# Side-chain choices for a minibinder against a GerMN domain

How can a small protein cover exposed hydrophobic side chains on a helical surface while also satisfying the charges and backbone groups around them? That is the problem posed by this site on a GerMN domain-containing protein.

Target sequence: MAQLGVLLQVPGGRQEMQRKLNADLTVNNQSIELNPFAQEFLARTVLGGISSLRGAENIRDLELYVERGDVKLVVNGEELPLTPFPRDIITSTIVGLVSSLKGVGKIDSLKISISAQ

Starting minibinder, 92 residues: QDDFDEDQFDFKPNRYGELLKGMLKALEKDVEFTLPADGNYPALDVSIKNDGDTLTITFRSGDDEFTIPLELSKEMRKLFKRLAKKHGLKAQ

Folding the sequences together gives this model.
């Protein structure tokens, strides 16, 4: 199963920080430009939260959709179900982070697309 | 634009702003606090542990618990420290 003699690989564990993460953010159907820090912060927060879910190992592509409390999560092309508490924490954390961006007001819908290279 | 993008975040006096402040304070030492209730959302107990590489953020409500491991690059740590200083945020 898990082989942890070296920290090369841990299921759902940390990876080397050299991975390049690209994040695209859309709020209320409008693309939001993110400076490099905001992009990395958003990407790592989302990735961290999602990586704690069963079935979300080795994430390469991630799409998170939030609209009026409805949440859809797609990891590596497959939709993952969310139980209520992880769903609520992930959405409230992500919505809170995005709402903290300058120029972002009321959020009716958001979409985050993250790719790890 | 370009000249004014150094700090893209605006700390609001709400539940989400409190979470961000807690994350910044956690750069110095472990923190615990409560996120206040907000509309339909109950208060959440939050603990953040800093092991140098990761801020481990744990949310609790009753028997429910969920954890977000936020990995920190050196660049993120530097910028978070600058933001914490700019906004007068230090661990209590």

Every structure and binding outcome here is computed, and none comes from an experiment.

At the start, the binder's N-terminal loop runs past target N35 and K102, its second helix lies against target F37 and F41, and its fourth strand reaches from target F85 to R44. Each design is made from, and compared with, the best one so far, called the template.

## F66M

Can flexible methionine replace the phenylalanine in the binder's fourth strand?

Prediction: Predicted affinity falls. Binder F66 sits among target G49, S52, L53, F85, P86, I89 and I90, whereas the mutant cannot be placed reliably. Methionine is also hydrophobic, but probably fills this pocket less well than a flat ring.

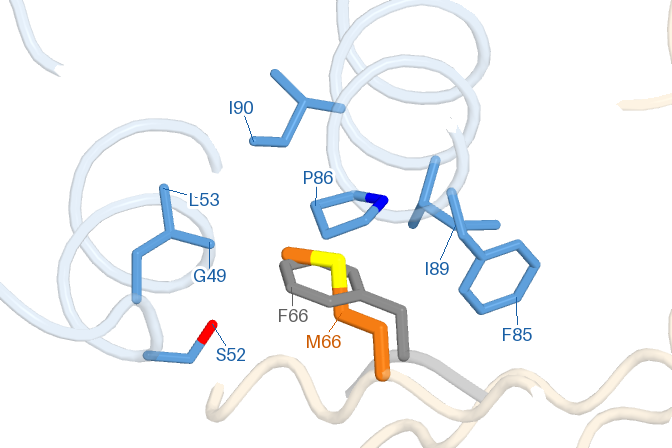
F66M with target residues including L53, F85 and I89; the old side chain is gray, the new one orange and the target blue. Here and below, any dashes link polar atoms that lie close in one sampled model; the text follows the consensus of the predictions, so the two can differ.

## F9V

What happens when F9, in the binder's N-terminal loop, becomes valine?

Prediction: The design is less likely to bind, by the model. F9 nestles among target F37, A38, F41, L97, S100 and L101. With valine the binding geometry is uncertain, plausibly because so short a side chain cannot span this largely nonpolar pocket.

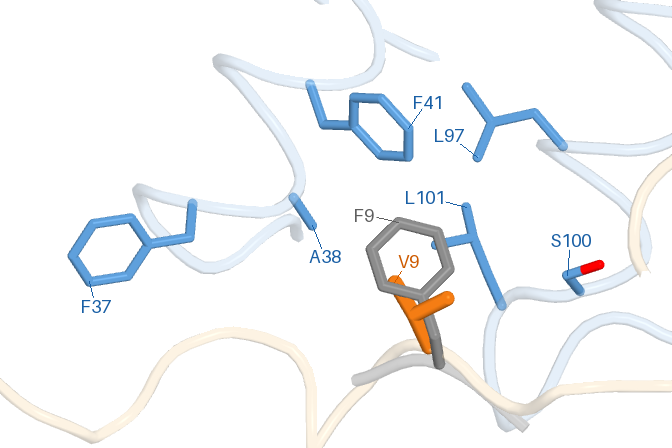
F9V with target F37, A38, F41, L97, S100 and L101.

## D3E/L79T

How does the binder fare with a longer acid near its N-terminus and threonine in its second helix?

Prediction: Predicted binding is greatly improved, and this becomes the template. Binder residue 3 has no lasting target contact in either form. T79 touches target F37 as leucine does, and binder M76 now reaches that ring too. A smaller residue at 79 may let the helix settle against it, but neither mutation is tested alone.

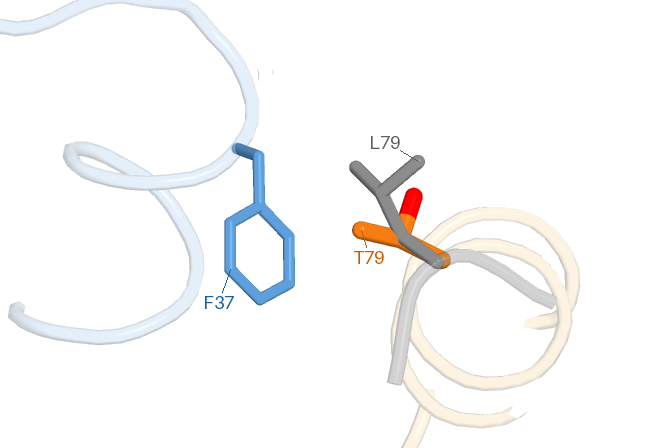
L79T beside target F37.

## F66V

Does a compact, branched valine suit position 66 of the fourth strand?

Prediction: Predicted affinity falls steeply. The template's ring contacts both the G49–L53 and F85–I90 stretches of the target, and without it no dependable complex emerges. Together with F66M, this suggests that the pocket needs size and shape as well as hydrophobicity.

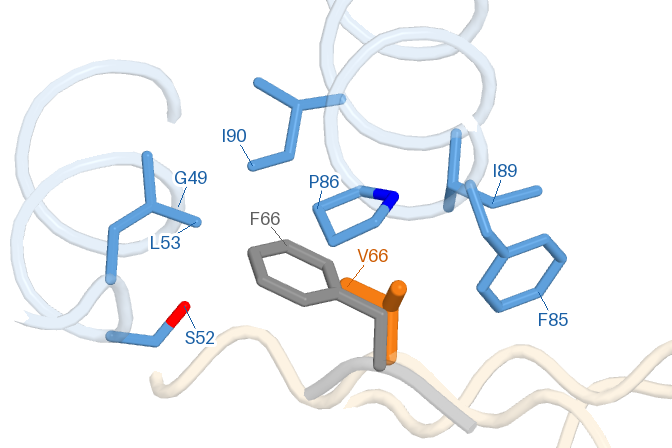
F66V with target G49, S52, L53, F85, P86, I89 and I90.

## F9W

What does the larger ring system of tryptophan do at loop position 9?

Prediction: Binding becomes far less likely, by the model. Phenylalanine fits between target F37, F41, L97 and L101, while the tryptophan design finds no convincing placement. Since valine also loses ground, the pocket seems to have limits in both directions of size.

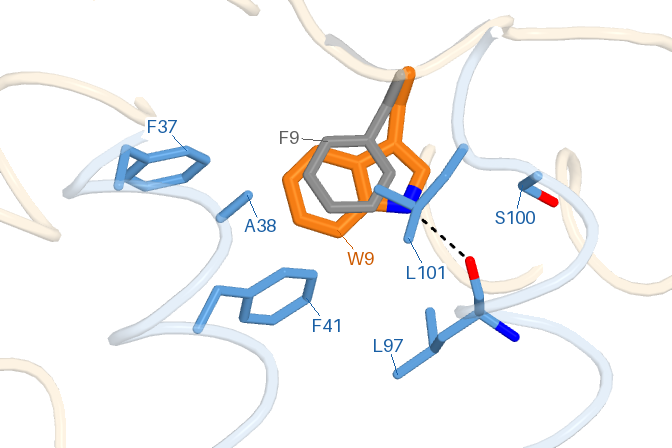
F9W with target F37, A38, F41, L97, S100 and L101.

## D64M

Suppose the fourth strand's aspartate becomes nonpolar methionine. What follows?

Prediction: Predicted binding is reduced. Both side chains lie against target F85, but binder F4 loses its distant contact with target P36. A greasier neighbour for the aromatic ring apparently does not make up for removing the carboxylate.

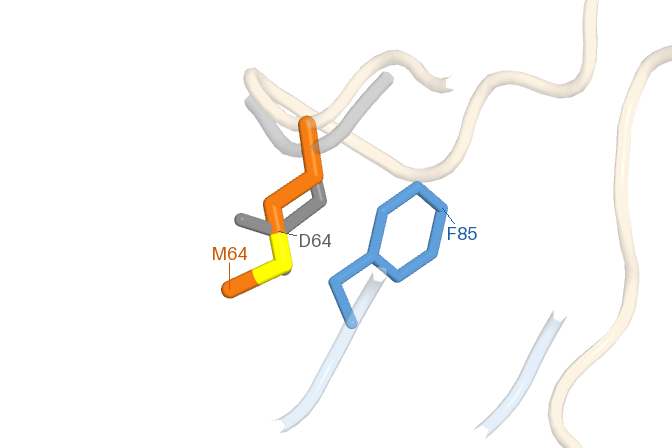
D64M beside target F85.

## R60N/L70S

What is the effect of two smaller polar residues, asparagine in the third strand and serine in the fourth?

Prediction: Predicted affinity is much lower. In the template, R60 only grazes target F85 and L70 rests on target R44; the mutant's position is unresolved. Serine may give up useful packing along the arginine's hydrocarbon stem, though R60N could also contribute.

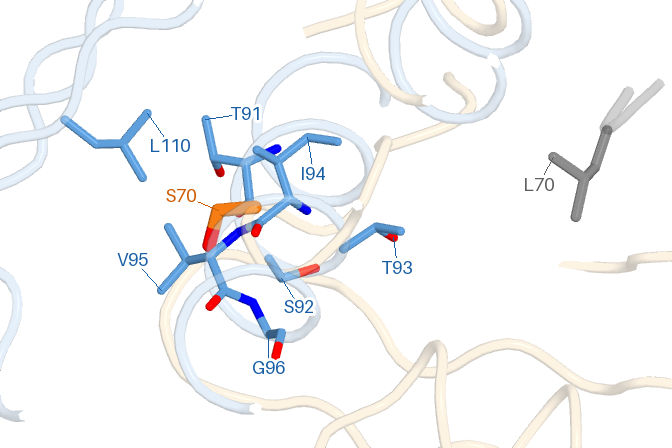
L70S, with the variant laid onto the template's pose and target T91 through G96 and L110 drawn.

## D7W

How does the N-terminal loop respond to tryptophan in place of aspartate 7?

Prediction: The model rates binding as less likely. The backbone hydrogen bond from D7 to target K102 disappears, and W7 merely brushes target N35. Binder Q8 gains contact with target A38, while binder Y16 loses target L97. The large ring seems to cost a polar link without finding a pocket.

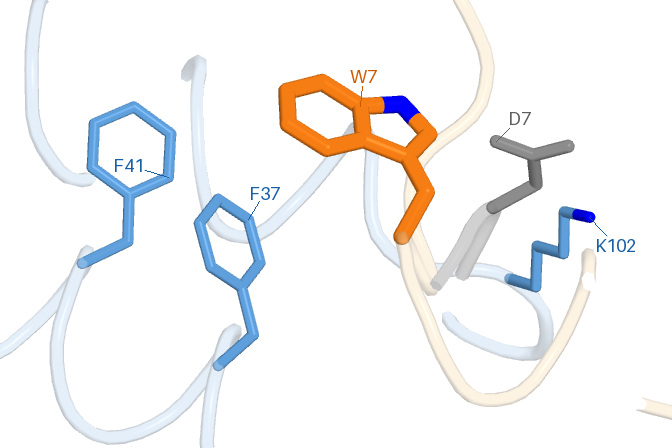
D7W with target F37, F41 and K102.

## Q8Y

Can tyrosine stand in for the glutamine next along that loop?

Prediction: Predicted binding is sharply reduced. Q8 hydrogen-bonds to the backbone of target E33 and N35, and to the N35 side chain. Tyrosine keeps the backbone pairing with target K102 but only leans on N35 and F37. Binder D5 and D7 also lose their backbone hydrogen bonds, and F4 leaves target P36. Glutamine's amide, both donor and acceptor, probably holds this loop in register.

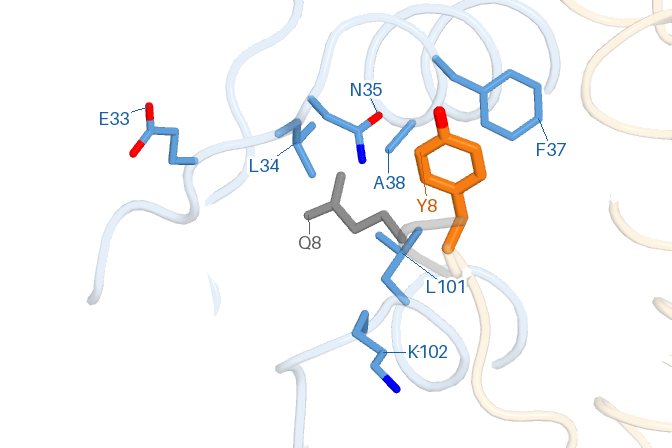
Q8Y with target residues including E33, N35, F37 and K102.

## S61V

What comes of exchanging the third strand's serine for valine?

Prediction: Predicted affinity falls a long way. Either residue touches target F85. Elsewhere, binder Y16 trades target L97 for S92, and binder L70 gains target T45. Extra bulk may shift the binder's seating, although these contacts hardly explain so large a drop.

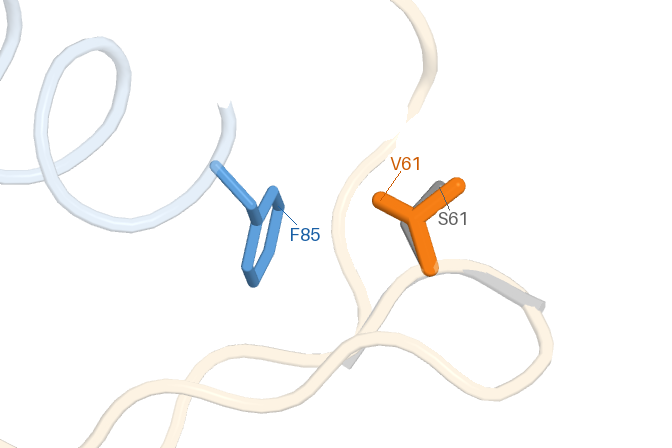
S61V beside target F85, with the old binder laid onto the new pose.

## D64Q

Does glutamine, polar but neutral, serve at position 64 of the fourth strand?

Prediction: Predicted affinity is lower. As with methionine, contact with target F85 persists while binder F4 parts from target P36. Both mutations lengthen the side chain and remove its charge, so either change could be responsible.

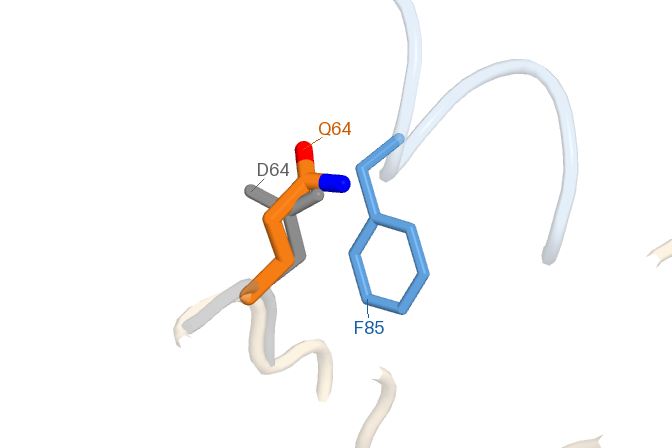
D64Q beside target F85.

## Q1I

Does it matter if the binder's first residue becomes isoleucine?

Prediction: Predicted affinity rises, and Q1I joins D3E/L79T in the template. Neither glutamine nor isoleucine stays in touch with the target from this end of the loop, so the contacts offer no explanation.

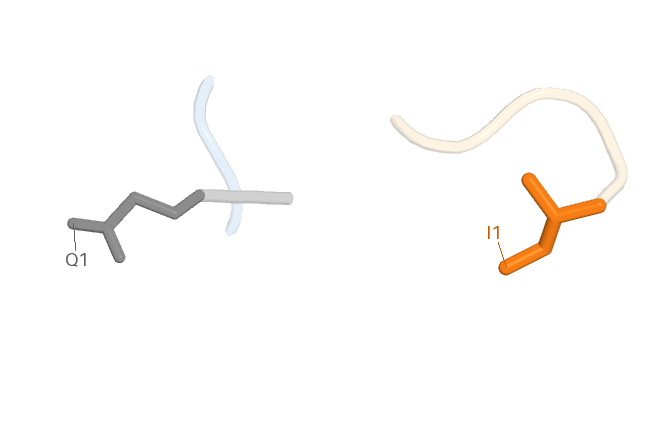
Q1I, with the old binder laid onto the new pose and no target residue near enough to draw.

## D64E

What about glutamate, a longer acid, at strand position 64?

Prediction: Predicted binding is essentially unchanged, and the template keeps D64. Both acids lie against target F85. Glutamate is about the size of glutamine, so its tolerance suggests that negative charge matters more than length here, although no salt bridge is seen.

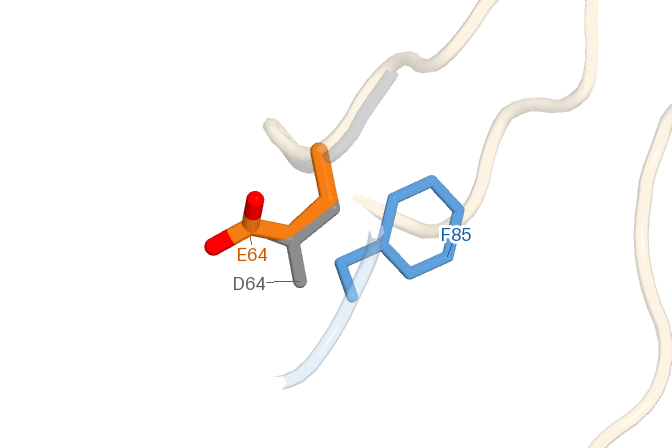
D64E beside target F85.

## L70F

How does the fourth strand take an aromatic ring in place of leucine 70?

Prediction: By the model, this design is much less likely to bind. Leucine contacts target R44, and phenylalanine adds F41 and T45. However, binder I68 loses target T93 and binder E71 loses target M17. The ring may win its own contacts by displacing the strand around it.

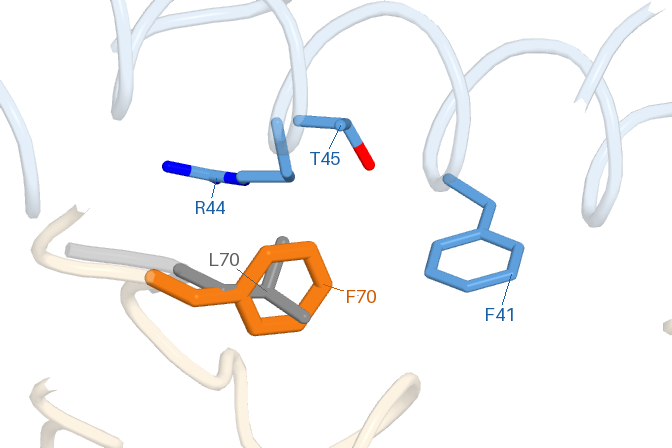
L70F with target F41, R44 and T45.

## T67N

Is asparagine interchangeable with threonine in the same strand?

Prediction: There is a fall in predicted affinity. The backbone hydrogen bond to target S52 survives, but binder I68 loses target G48 and binder E71 loses target M17. Threonine's β-branched side chain favors an extended backbone, which may keep its neighbours aligned.

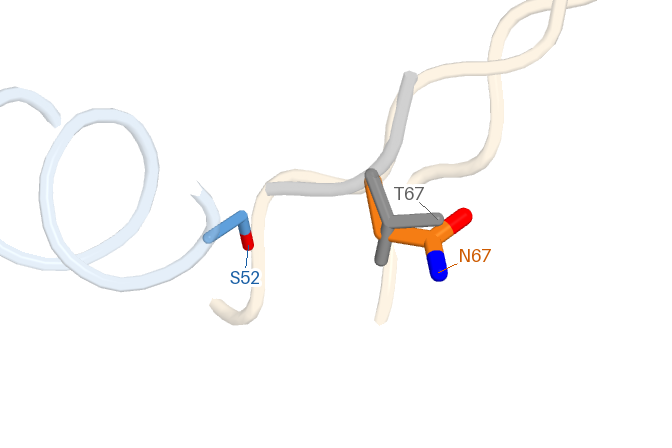
T67N beside target S52.

## D10N/S61R

What results from neutralizing a loop aspartate while adding arginine to the third strand?

Prediction: The pair reduces predicted binding. N10 retains the backbone pairing with target S100 and adds contact with K102, R61 still touches target F85, and binder K12 gains a hydrogen bond to the backbone of target S99. These contacts do not explain the loss. Bulk at 61 or a more positive charge might, but the mutations' effects cannot be separated.

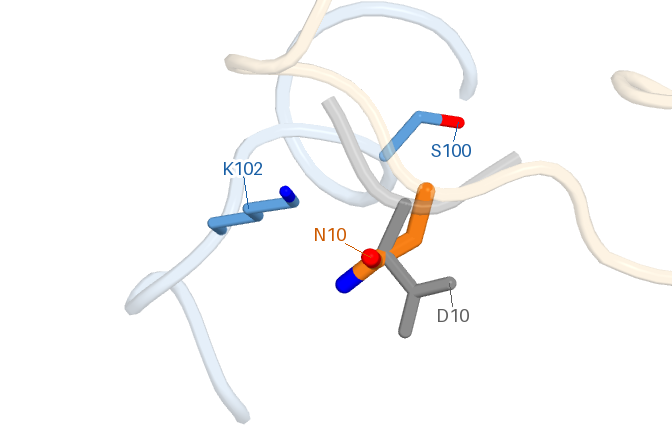
D10N with target S100 and K102.

## S73R

How does arginine compare with serine in the loop before the second helix?

Prediction: Predicted affinity is far lower. Serine's hydrogen bond to target E40 gives way to a salt bridge, but the new positive charge also sits near target R44. Repulsion may outweigh that bridge, even though binder M23 and L70 gain contact with target F41 and binder K12 bonds to the backbone of target S99.

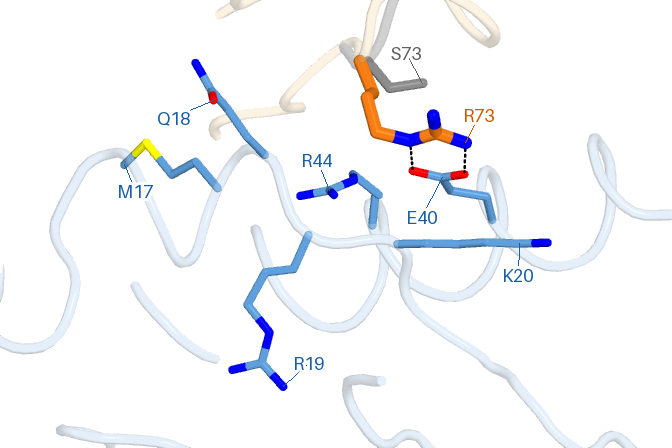
S73R with target E40, R44 and M17 through K20.

## T79V

What does replacing threonine's hydroxyl with a methyl group do in the second helix?

Prediction: Predicted binding is improved, and V79 enters the template. Both residues touch target F37; binder D5 gains a hydrogen bond to target N35 as binder Q8 loses its packing there. Valine keeps threonine's compact shape and probably offers the aromatic ring a better, wholly nonpolar partner.

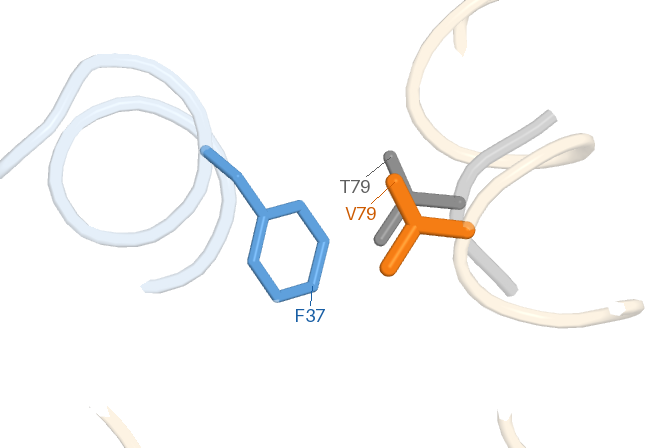
T79V beside target F37.

## Y41H

Can histidine take over from the binder's tyrosine in the loop before the second strand?

Prediction: Predicted affinity stays about level, and the template retains Y41. Tyrosine lies against target D88 and S92, whereas histidine only skims S92. Those contacts therefore seem to contribute little.

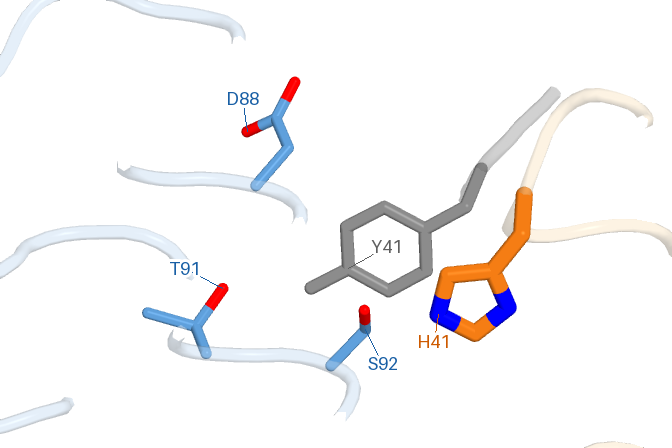
Y41H with target D88, T91 and S92.

## Q1I/D3E/L79V

The best design overall carries Q1I/D3E/L79V, with position 79 reached by way of threonine. Its predicted affinity is far higher than that of the starting binder, and its interface is modelled with confidence.

Final sequence: IDEFDEDQFDFKPNRYGELLKGMLKALEKDVEFTLPADGNYPALDVSIKNDGDTLTITFRSGDDEFTIPLELSKEMRKVFKRLAKKHGLKAQ

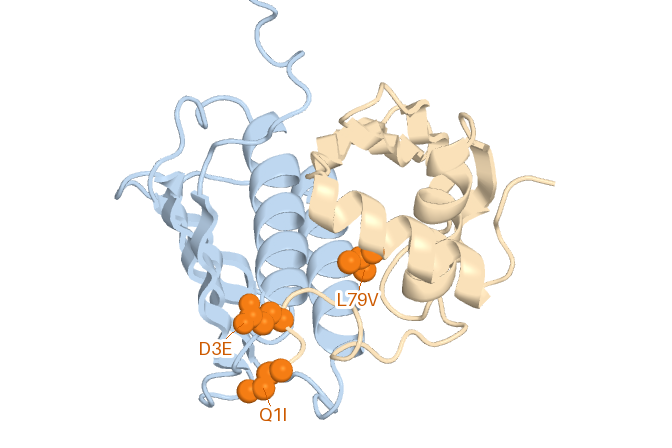
The whole final complex, with the target pale blue, the binder pale orange and side chains that differ from the start as orange spheres.

## What this target wants from a binder

The predictions favor two phenylalanine anchors: binder F9 among target F37, F41, L97 and L101, and binder F66 among target L53, F85, I89 and I90. Every replacement tried at either position lowers predicted affinity. Around them, the model prefers well-placed polar groups, with binder Q8 bonding to the backbone of target E33 and N35, D7 linked through its backbone to target K102, and S73 meeting target E40.

Supporting positions on the binder do best in the predictions with compact, nonpolar valine at 79 against target F37, leucine at 70, threonine at 67, small serine at 61 and either acid at 64. Binder position 41 accepts histidine as well as tyrosine.

The predictions argue against new or larger aromatic rings at binder positions 7, 8, 9 and 70, neutral replacements at 64, and a positive charge beside target R44. An added contact is no guarantee of higher predicted affinity, especially when neighbouring residues lose theirs.